User: The target is leucyl/phenylalanyl-tRNA--protein transferase from Deinococcus radiodurans: MLAHMPAARTFLQHPDPLTREIAEGYAGGSFLMDNGDGLRWYGVPGRALVPLTEDAGLHVARRMRRELKHFRPSVDLAFDEVIAGCRGHLPGSPERDGEWISDELVEIYQHLHTTGLAHSFEVWQGDELAGGVLGLALGGAFIAESKFHRLTNGSKAALIHLAEHLDRQGFALLDAQIQNPHLATLGVYEVTDKEYRRLLRRALALDVEL

The starting antibody Fv, with heavy (H:) and light (L:) chains each numbered sequentially, is: VH: QVQLQESGPGLVKPSQTLSLTCSFSGFSLSTEGVGVGWIRQPSGKGLEWLAYIYWDDDKSYNPSLKSRLTISKDTSKNQVSLKITSVTAADTAVYFCARDLEYDFRGWYKFDYWGQGTLVTVSS VL: DIQMTQSTSSLSASVGDRVTITCRASQGISNYLSWYQQKPGKAVKLLIYKASTLQSGVPSRFSGSGSGTDYTLTISSLQQEDFATYFCQQYYNYPWTFGQGTKLEIK

Co-folded model of the target and the binder:
């Protein structure tokens, strides 16, 4: 039987130099942004993590649980549209101030999609793309880079459906990077950078797929 | 044009409940990502965050004041209300409401529009 | 909580001066910093976000700089309407916190 490489090691040893470089940065606990002065690696002292289940602390109100049934999830069906939505460039998406996804970063995400590191998670109402999450799947860690909505609650539904999908698939970590007051109401919590790096190393050892 | 305006009682006696209303136009609190927050400024002091309420009726309160605060919204009237119970002289401040927009995980969250503030004095 | 310190509470200057106002965070905040302008009886105005990005409609004489723990708001040529109190705010870690303010007064 051929030796199986865990999904994280597949990218850390990938023949494509760009994929390897990006995977190494994320495996080290950093994340990539372009805040107007070029692409740079960022870190935070308090890393925001999304609980994967209500038992772990994810808050899903009864009304929202009923609304979730009207949002059908999918993986990688509309990658370019999800990127466009996350940039505020998709019709029906709100305009975005302070966009950090530059044209260069779009090209990187598109490239990482072809090598299997970058993914989109979509939610639909009928044939309408209602919202989505752009992220990286690295072992048992999903780094949620950005999210958007086109229909009310599409972004929130995408995040909740994503958490539940990751739990079913055996992921250990859903990483939202930076806490904010609304994420806190959903049960998103912070860990220290040291604790994050420890949790990340464990998640990277898992052999799971999105 | 986005505008917010606070209204309040001006003067409140100690131990009473302070009620504030934020009326806004140019946006809707039914839109995903939209929130309204309350911030206060005691005379000669810095700004203190009090509470946020979001389009999905989720609420966040300053932990040091949480037991005394209630925030609510009326989306059809474009209004957000804040109540502070059992007020003391320490609650004398200018009270502001401001819009907060939540787009994604790494967006530049900021209070992009504020009201002009309303002074509330707690005095016997 | 991340503490934001504006060590100068009041600053006097004349029209035409170059003015700098400083803000220090108790830990690194990776440019997650905004600057606000406050005048009595007026709505607070957002000037700068992401440490250096000018809000739409704000005059180009305002600029922001800094990194890590140390940040600066600069007014390159002070105008009459710029006499106000200026606050910094971090949004790197919840809860978001404000500096105490620096009042800019006519000399």
């Amino acid at each position: 039987m051929l030796a199986h490489m865990p999904a994280a090691r597949t990218f850390l040893q990938h023949p494509d130099p760009l994929t390897r470089e990006i995977a190494e940065g994320y495996a080290g606990g950093s994340f990539l942004m372009d805040n107007g002065d070029g692409l740079r690696w960022y870190g935070v002292p308090g890393r925001a993590l999304v609980p994967l289940t209500e038992d772990a602390g994810l808050h899903v109100a009864r009304r929202m649980r009923r609304e979730l049934k009207h949002f059908r999830p999918s993986v990688d069906l509309a990658f370019d549209e999800v990127i466009a939505g996350c940039r505020g460039h998709l019709p029906g998406s709100p305009e975005r101030d302070g966009e950090w996804i530059s044209d260069e970063l779009v090209e990187i995400y598109q490239h990482l999609h072809t090598t299997g590191l970058a993914h989109s998670f979509e939610v639909w109402q009928g044939d309408e793309l209602a919202g989505g999450v752009l992220g990286l799947a690295l072992g048992g860690a999903f780094i949620a880079e950005s999210k958007f909505h086109r229909l009310t609650n599409g972004s929130k539904a995408a995040l909740i459906h994503l958490a539940e999908h990751l739990d079913r698939q055996g992921f250990a970590l859903l990483d939202a990077q930076i806490q904010n007051p609304h994420l806190a109401t959903l049960g998103v919590y912070e860990v220290t950078d040291k604790e994050y790096r420890r949790l990340l190393r464990r998640a990277l050892a898992l052999d799971v797929e999105l | 044009q986005v505008q917010l305006q606070e209204s309040g009682p001006g003067l409140v006696k100690p131990s009473q409940t302070l009620s504030l209303t934020c009326s806004f136009s140019g946006f809707s609190l039914s839109t995903e990502g939209v929130g309204v927050g309350w911030i206060r400024q005691p005379s000669g002091k810095g700004l203190e965050w009090l509470a946020y309420i979001y389009w999905d009726d989720d609420k966040s309160y300053n932990p040091s004041l949480k037991s005394r605060l209630t925030i609510s919204k009326d989306t059809s009237k474009n209004q957000v209300s804040l109540k502070i119970t059992s007020v003391t002289a320490a609650d004398t401040a200018v009270y502001f409401c401001a819009r907060d927009l939540e787009y994604d995980f790494r967006g530049w969250y900021k209070f992009d529009y504020w009201g002009q503030g309303t002074l509330v004095t707690v005095s016997s | 909580d991340i503490q934001m310190t504006q060590s100068t509470s009041s600053l006097s200057a004349s029209v035409g001066d170059r003015v700098t106002i400083t803000c220090r965070a108790s830990q690194g905040i990776s440019n997650y910093l905004s600057w606000y302008q406050q005048k009595p009886g007026k709505a607070v105005k957002l000037l700068i976000y992401k440490a250096s990005t000018l809000q739409s409609g704000v005059p180009s004489r305002f600029s922001g700089s800094g990194s890590g723990t140390d940040y600066t708001l600069t007014i390159s040529s002070l105008q009459q309407e710029d006499f106000a109190t200026y606050f910094c705010q971090q949004y790197y870690n919840y809860p978001w916190t404000f500096g105490q303010g620096t009042k800019l007064e006519i000399k």

Expert: All structures and binding effects here are computer predictions, not measurements.

User: What happens with H:Thr31 to Lys plus H:Lys110 to Glu?

Expert: Computed binding probably goes down, so the starting design remains the template. In CDR-H3, H:Lys110 forms a salt bridge with target Asp97 that glutamate cannot replace, while H:Lys31 only grazes target Thr152. The lost charge pair may matter, but neither mutation is tested alone.

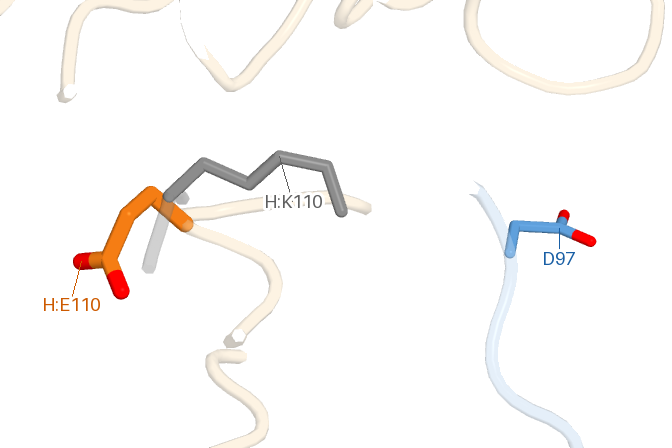
H:Lys110 to Glu beside target Asp97, with the old side chain gray, the new one orange and the target blue. Only one of the repeated predictions is pictured each time, with dashes for its possible hydrogen bonds; the text goes by what most predictions agree on, which may be fewer bonds.

User: And H:Gly35 to Tyr?

Expert: The modelled interface deteriorates, and the candidate is dropped. Neither residue holds a target contact from this CDR-H1 position, so the cause appears indirect. A large ring replacing glycine may crowd neighboring loops.

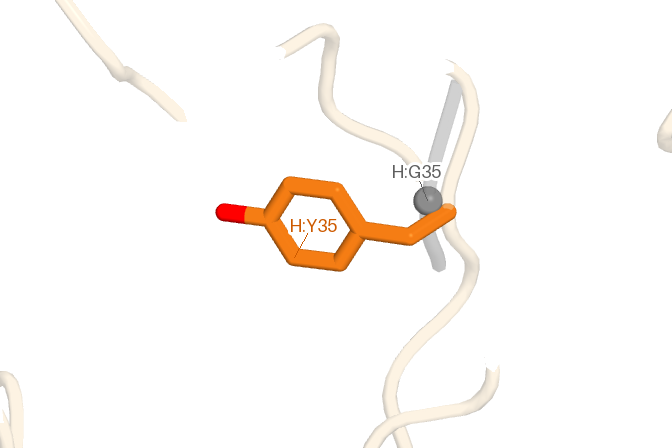
H:Gly35 to Tyr, with no target residue near enough to draw.

User: What about H:Asp58 to Glu, H:Lys110 to Asp and L:Tyr94 to Trp?

Expert: Computed binding goes up sharply, making this the template. In CDR-H2, the longer H:Glu58 keeps the salt bridge to target Lys156 and trades a hydrogen bond with Thr185 for one with His59. In CDR-L3, L:Trp94 lies against target Gln179 and Pro181, like tyrosine but with a broader ring. H:Asp110 gives up the bridge to target Asp97. No single mutation can be credited.

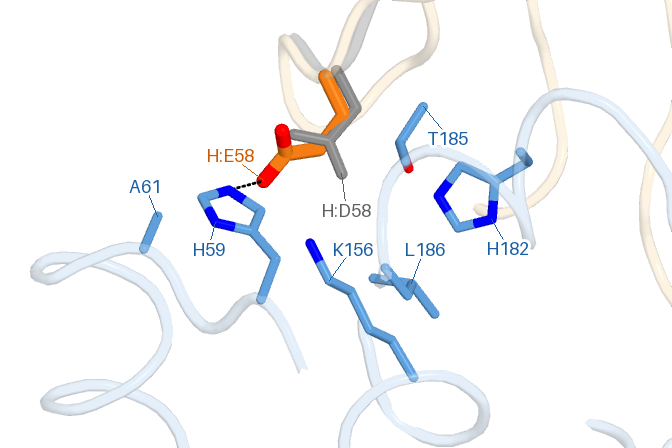
H:Asp58 to Glu among target His59, Lys156, His182 and Thr185.

User: How do H:Arg106 to Met, H:Trp108 to His and H:Tyr109 to His fare?

Expert: Together they send computed binding down, so the template stays. Methionine still rests against target Phe31, Met33 and Trp100, but lacks arginine's salt bridge to Glu145 and hydrogen bonds to Leu32 and Gln177. H:His108 scarcely reaches the target, and H:His109 leaves target Arg96 and Asp97 for Asn180. Any of these CDR-H3 losses could contribute.

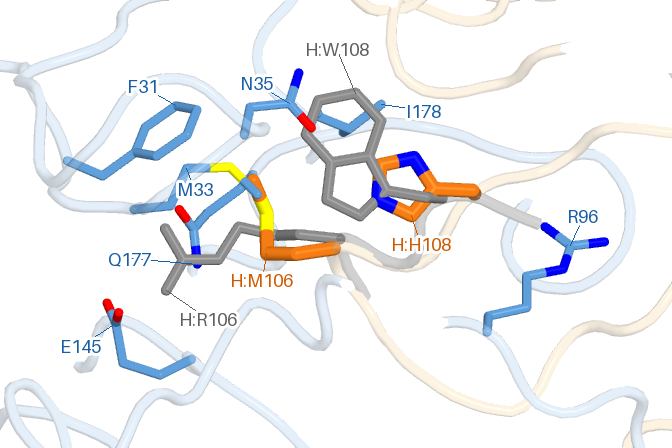
H:Arg106 to Met and H:Trp108 to His near target Phe31, Met33, Asn35 and Glu145.

User: What does L:Trp96 to Tyr do?

Expert: Computed binding holds about level, and the template is unchanged. This CDR-L3 ring still meets target Pro181 and adds Asn180. Elsewhere H:Asp104 loses its salt bridge to target Arg96, possibly offsetting any gain.

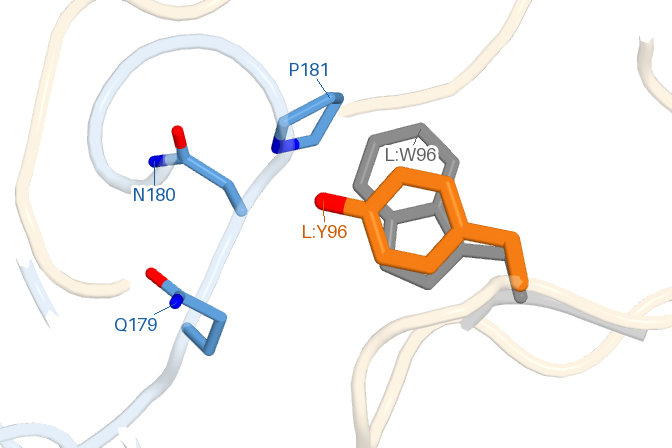
L:Trp96 to Tyr beside target Gln179, Asn180 and Pro181.

User: And L:Asn93 to Lys?

Expert: There is little change in computed binding, so asparagine stays. Its hydrogen bond from CDR-L3 to target Glu190 becomes a salt bridge, while contact with target Pro45 disappears. The charge pair may barely repay the cost of shedding water.

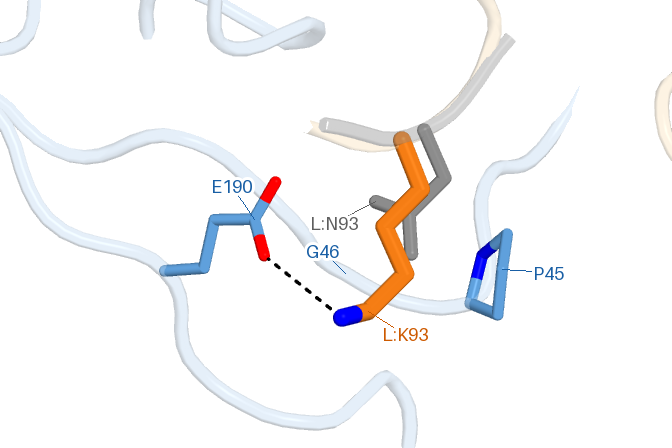
L:Asn93 to Lys near target Pro45, Gly46 and Glu190.

User: What about H:Glu58 to Asp, L:Thr53 to Lys and L:Trp96 to Arg?

Expert: The modelled interface is about as good as before, and none is kept. H:Asp58 still pairs with target Lys156, L:Lys53 brings CDR-L2 a new contact with target Gly98, and L:Arg96 still touches target Pro181. Either acid may serve at H:58, though opposing effects could be hidden.

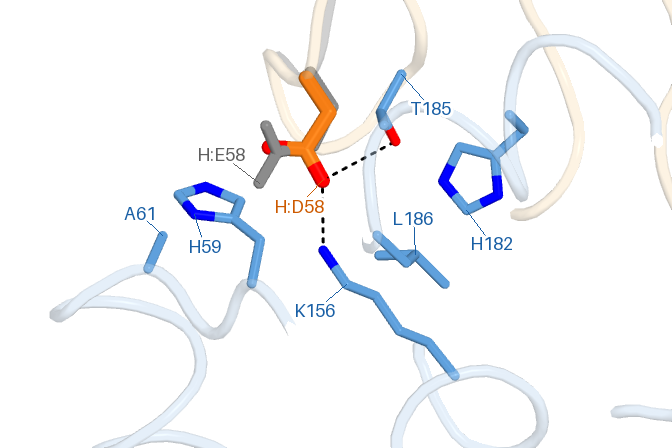
H:Glu58 to Asp among target His59, Lys156, His182 and Thr185.

User: How about H:Tyr109 to Pro?

Expert: The modelled interface improves, and proline joins the template. Tyrosine hydrogen-bonds to the backbone of target Arg96 and Asp97, whereas proline has no lasting target contact, so the contacts do not explain the gain. Its rigidity may favor a suitable CDR-H3 shape.

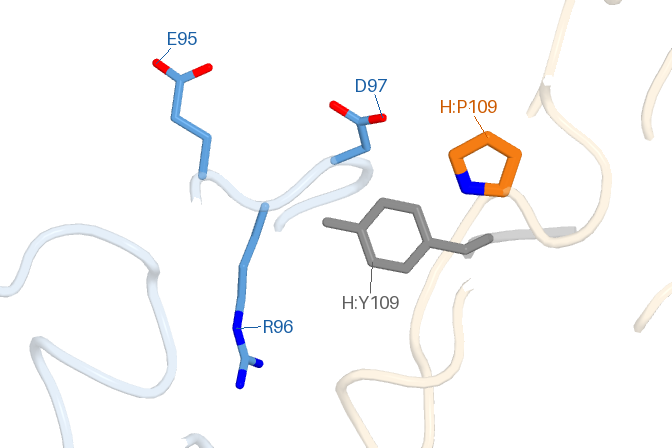
H:Tyr109 to Pro near target Glu95, Arg96 and Asp97.

User: What does L:Asn93 to Lys do on this template?

Expert: Again computed binding hardly moves, and the mutation is left out. Lysine retains contact with target Pro45 and adds a salt bridge to Glu190, but H:Asp104 loses hydrogen bonds to target Ser146 and Lys147.

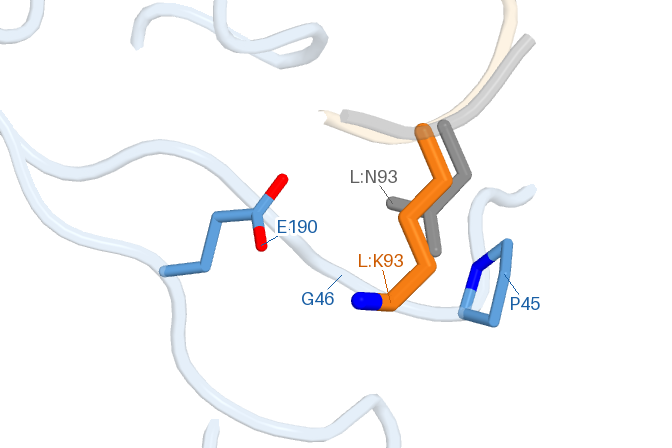
L:Asn93 to Lys beside target Pro45, Gly46 and Glu190.

User: And H:Tyr103 to Glu?

Expert: The modelled interface neither improves nor deteriorates appreciably, so tyrosine remains. Glutamate keeps this CDR-H3 position's backbone hydrogen bond to target Lys147, loses the one to Arg96 and adds bonds to His149. The exchange seems roughly even.

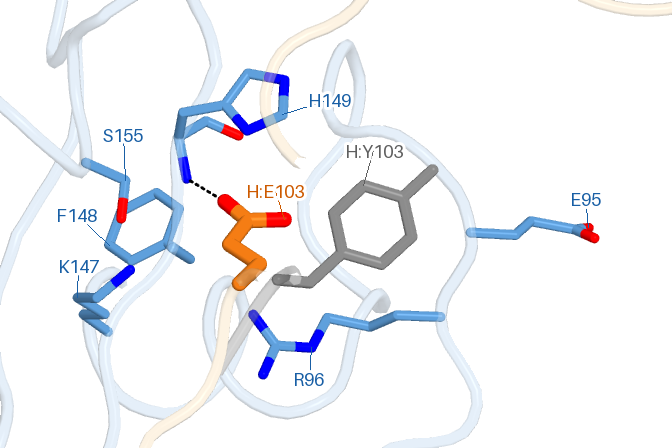
H:Tyr103 to Glu among target Arg96, Lys147, Phe148 and His149.

User: What happens with L:Trp96 to Tyr now?

Expert: Computed binding goes up slightly, and this candidate becomes the template. Tyrosine preserves packing against target Asn180 and Pro181 and adds a hydrogen bond to the Gln179 backbone. That bond may help, but the same mutation is neutral before H:Pro109 arrives, so the small benefit seems to depend on context.

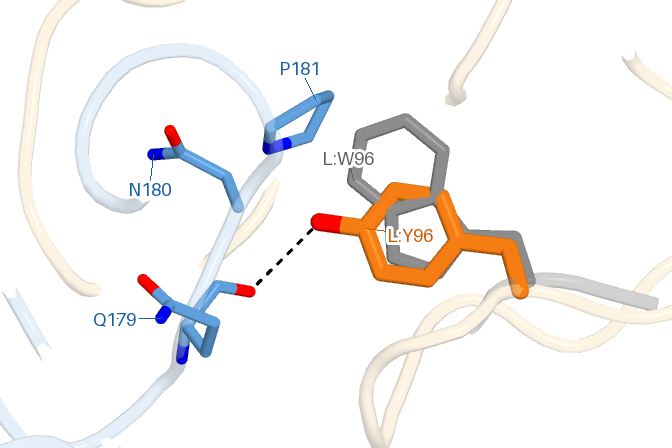
L:Trp96 to Tyr against target Gln179, Asn180 and Pro181.

User: How does L:Trp94 to His fare?

Expert: With histidine the modelled interface deteriorates, so tryptophan stays. Both touch target Gln179 and Pro181, but the smaller, more polar ring probably covers them less well.

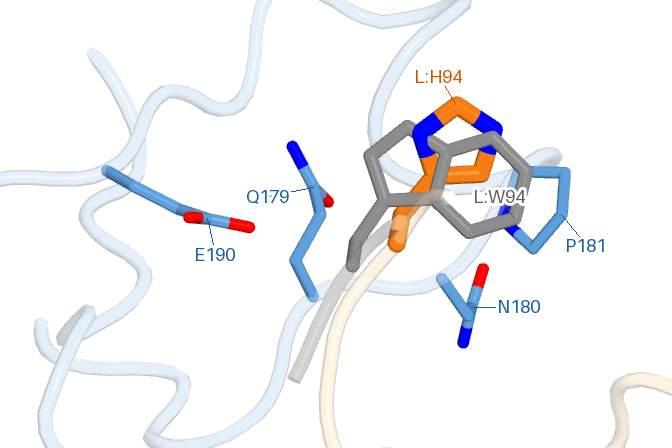
L:Trp94 to His near target Gln179, Asn180, Pro181 and Glu190.

User: What about H:Asp100 to Tyr, L:Thr53 to Lys and L:Asn93 to Lys?

Expert: Computed binding is essentially unchanged, and the template stands. Where the CDR-H3 aspartate only brushes target Pro181, tyrosine rests on it and hydrogen-bonds to Asn180. L:Lys53 hardly reaches the target, and L:Lys93 swaps a hydrogen bond to target Glu190 for a salt bridge. Meanwhile H:Glu58 loses its bridge to target Lys156, perhaps cancelling the gains.

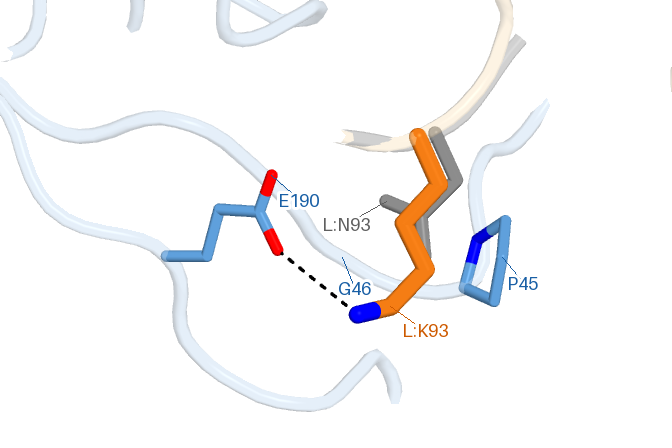
L:Asn93 to Lys with target Pro45, Gly46 and Glu190.

User: And L:Trp94 to Asn?

Expert: Computed binding goes down steeply, and the candidate is discarded. The short amide loses tryptophan's packing against target Gln179 and Pro181 altogether. Alongside the histidine result, this suggests a need for a broad aromatic face, a common partner for proline rings.

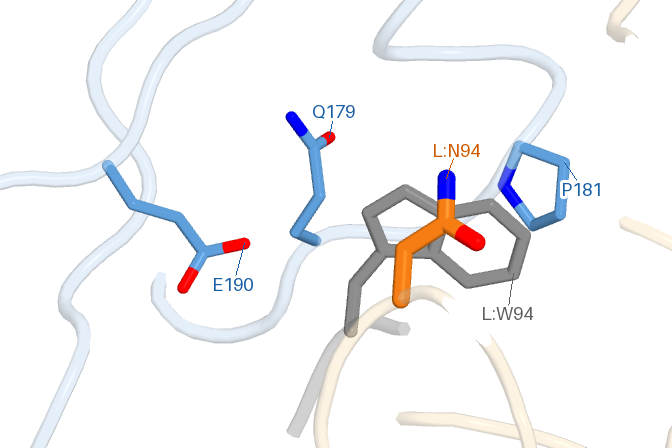
L:Trp94 to Asn near target Gln179, Pro181 and Glu190.

User: Which design comes out best overall?

Expert: It carries H:Asp58 to Glu, H:Tyr109 to Pro, H:Lys110 to Asp, L:Tyr94 to Trp and L:Trp96 to Tyr, with computed binding far above the start: VH: QVQLQESGPGLVKPSQTLSLTCSFSGFSLSTEGVGVGWIRQPSGKGLEWLAYIYWDDEKSYNPSLKSRLTISKDTSKNQVSLKITSVTAADTAVYFCARDLEYDFRGWPDFDYWGQGTLVTVSS VL: DIQMTQSTSSLSASVGDRVTITCRASQGISNYLSWYQQKPGKAVKLLIYKASTLQSGVPSRFSGSGSGTDYTLTISSLQQEDFATYFCQQYYNWPYTFGQGTKLEIK

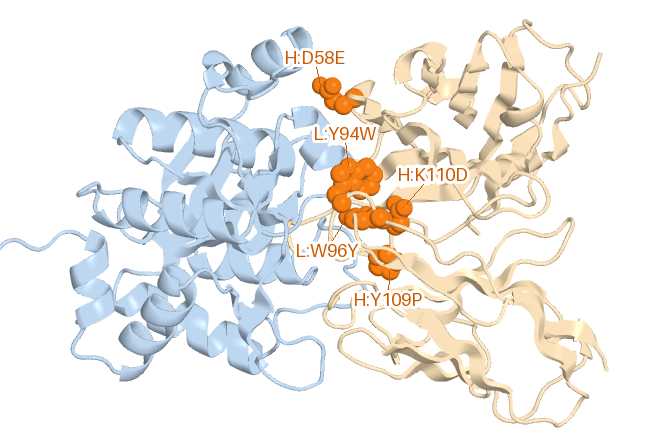
The final complex, with the target pale blue, the binder pale orange and the mutated side chains as orange spheres.

User: What does this target want from a binder?

Expert: The predictions favor aromatic cover over target Gln179 to Pro181, most clearly tryptophan at L:94, with a slight, context-dependent preference for tyrosine at L:96. They also favor proline at H:109, possibly for loop shape.

In the best model, H:Phe105 nestles among target Ala144, Leu159, Ala176 and Leu183, while H:Arg106 combines packing with a salt bridge to target Glu145. Acids meet the target's positive charges: H:Asp56 and H:Glu58 at Lys156, and H:Asp104 at Arg96. H:Glu32 hydrogen-bonds to the target backbone from Asn153 to Lys156. These roles rest on modelled contacts, since none of these binder residues is mutated alone.

The predictions disfavor smaller polar residues at L:94, tyrosine at H:35, and methionine at H:106 combined with histidines at H:108 and H:109. An extra salt bridge from L:93 to target Glu190 brings no computed advantage.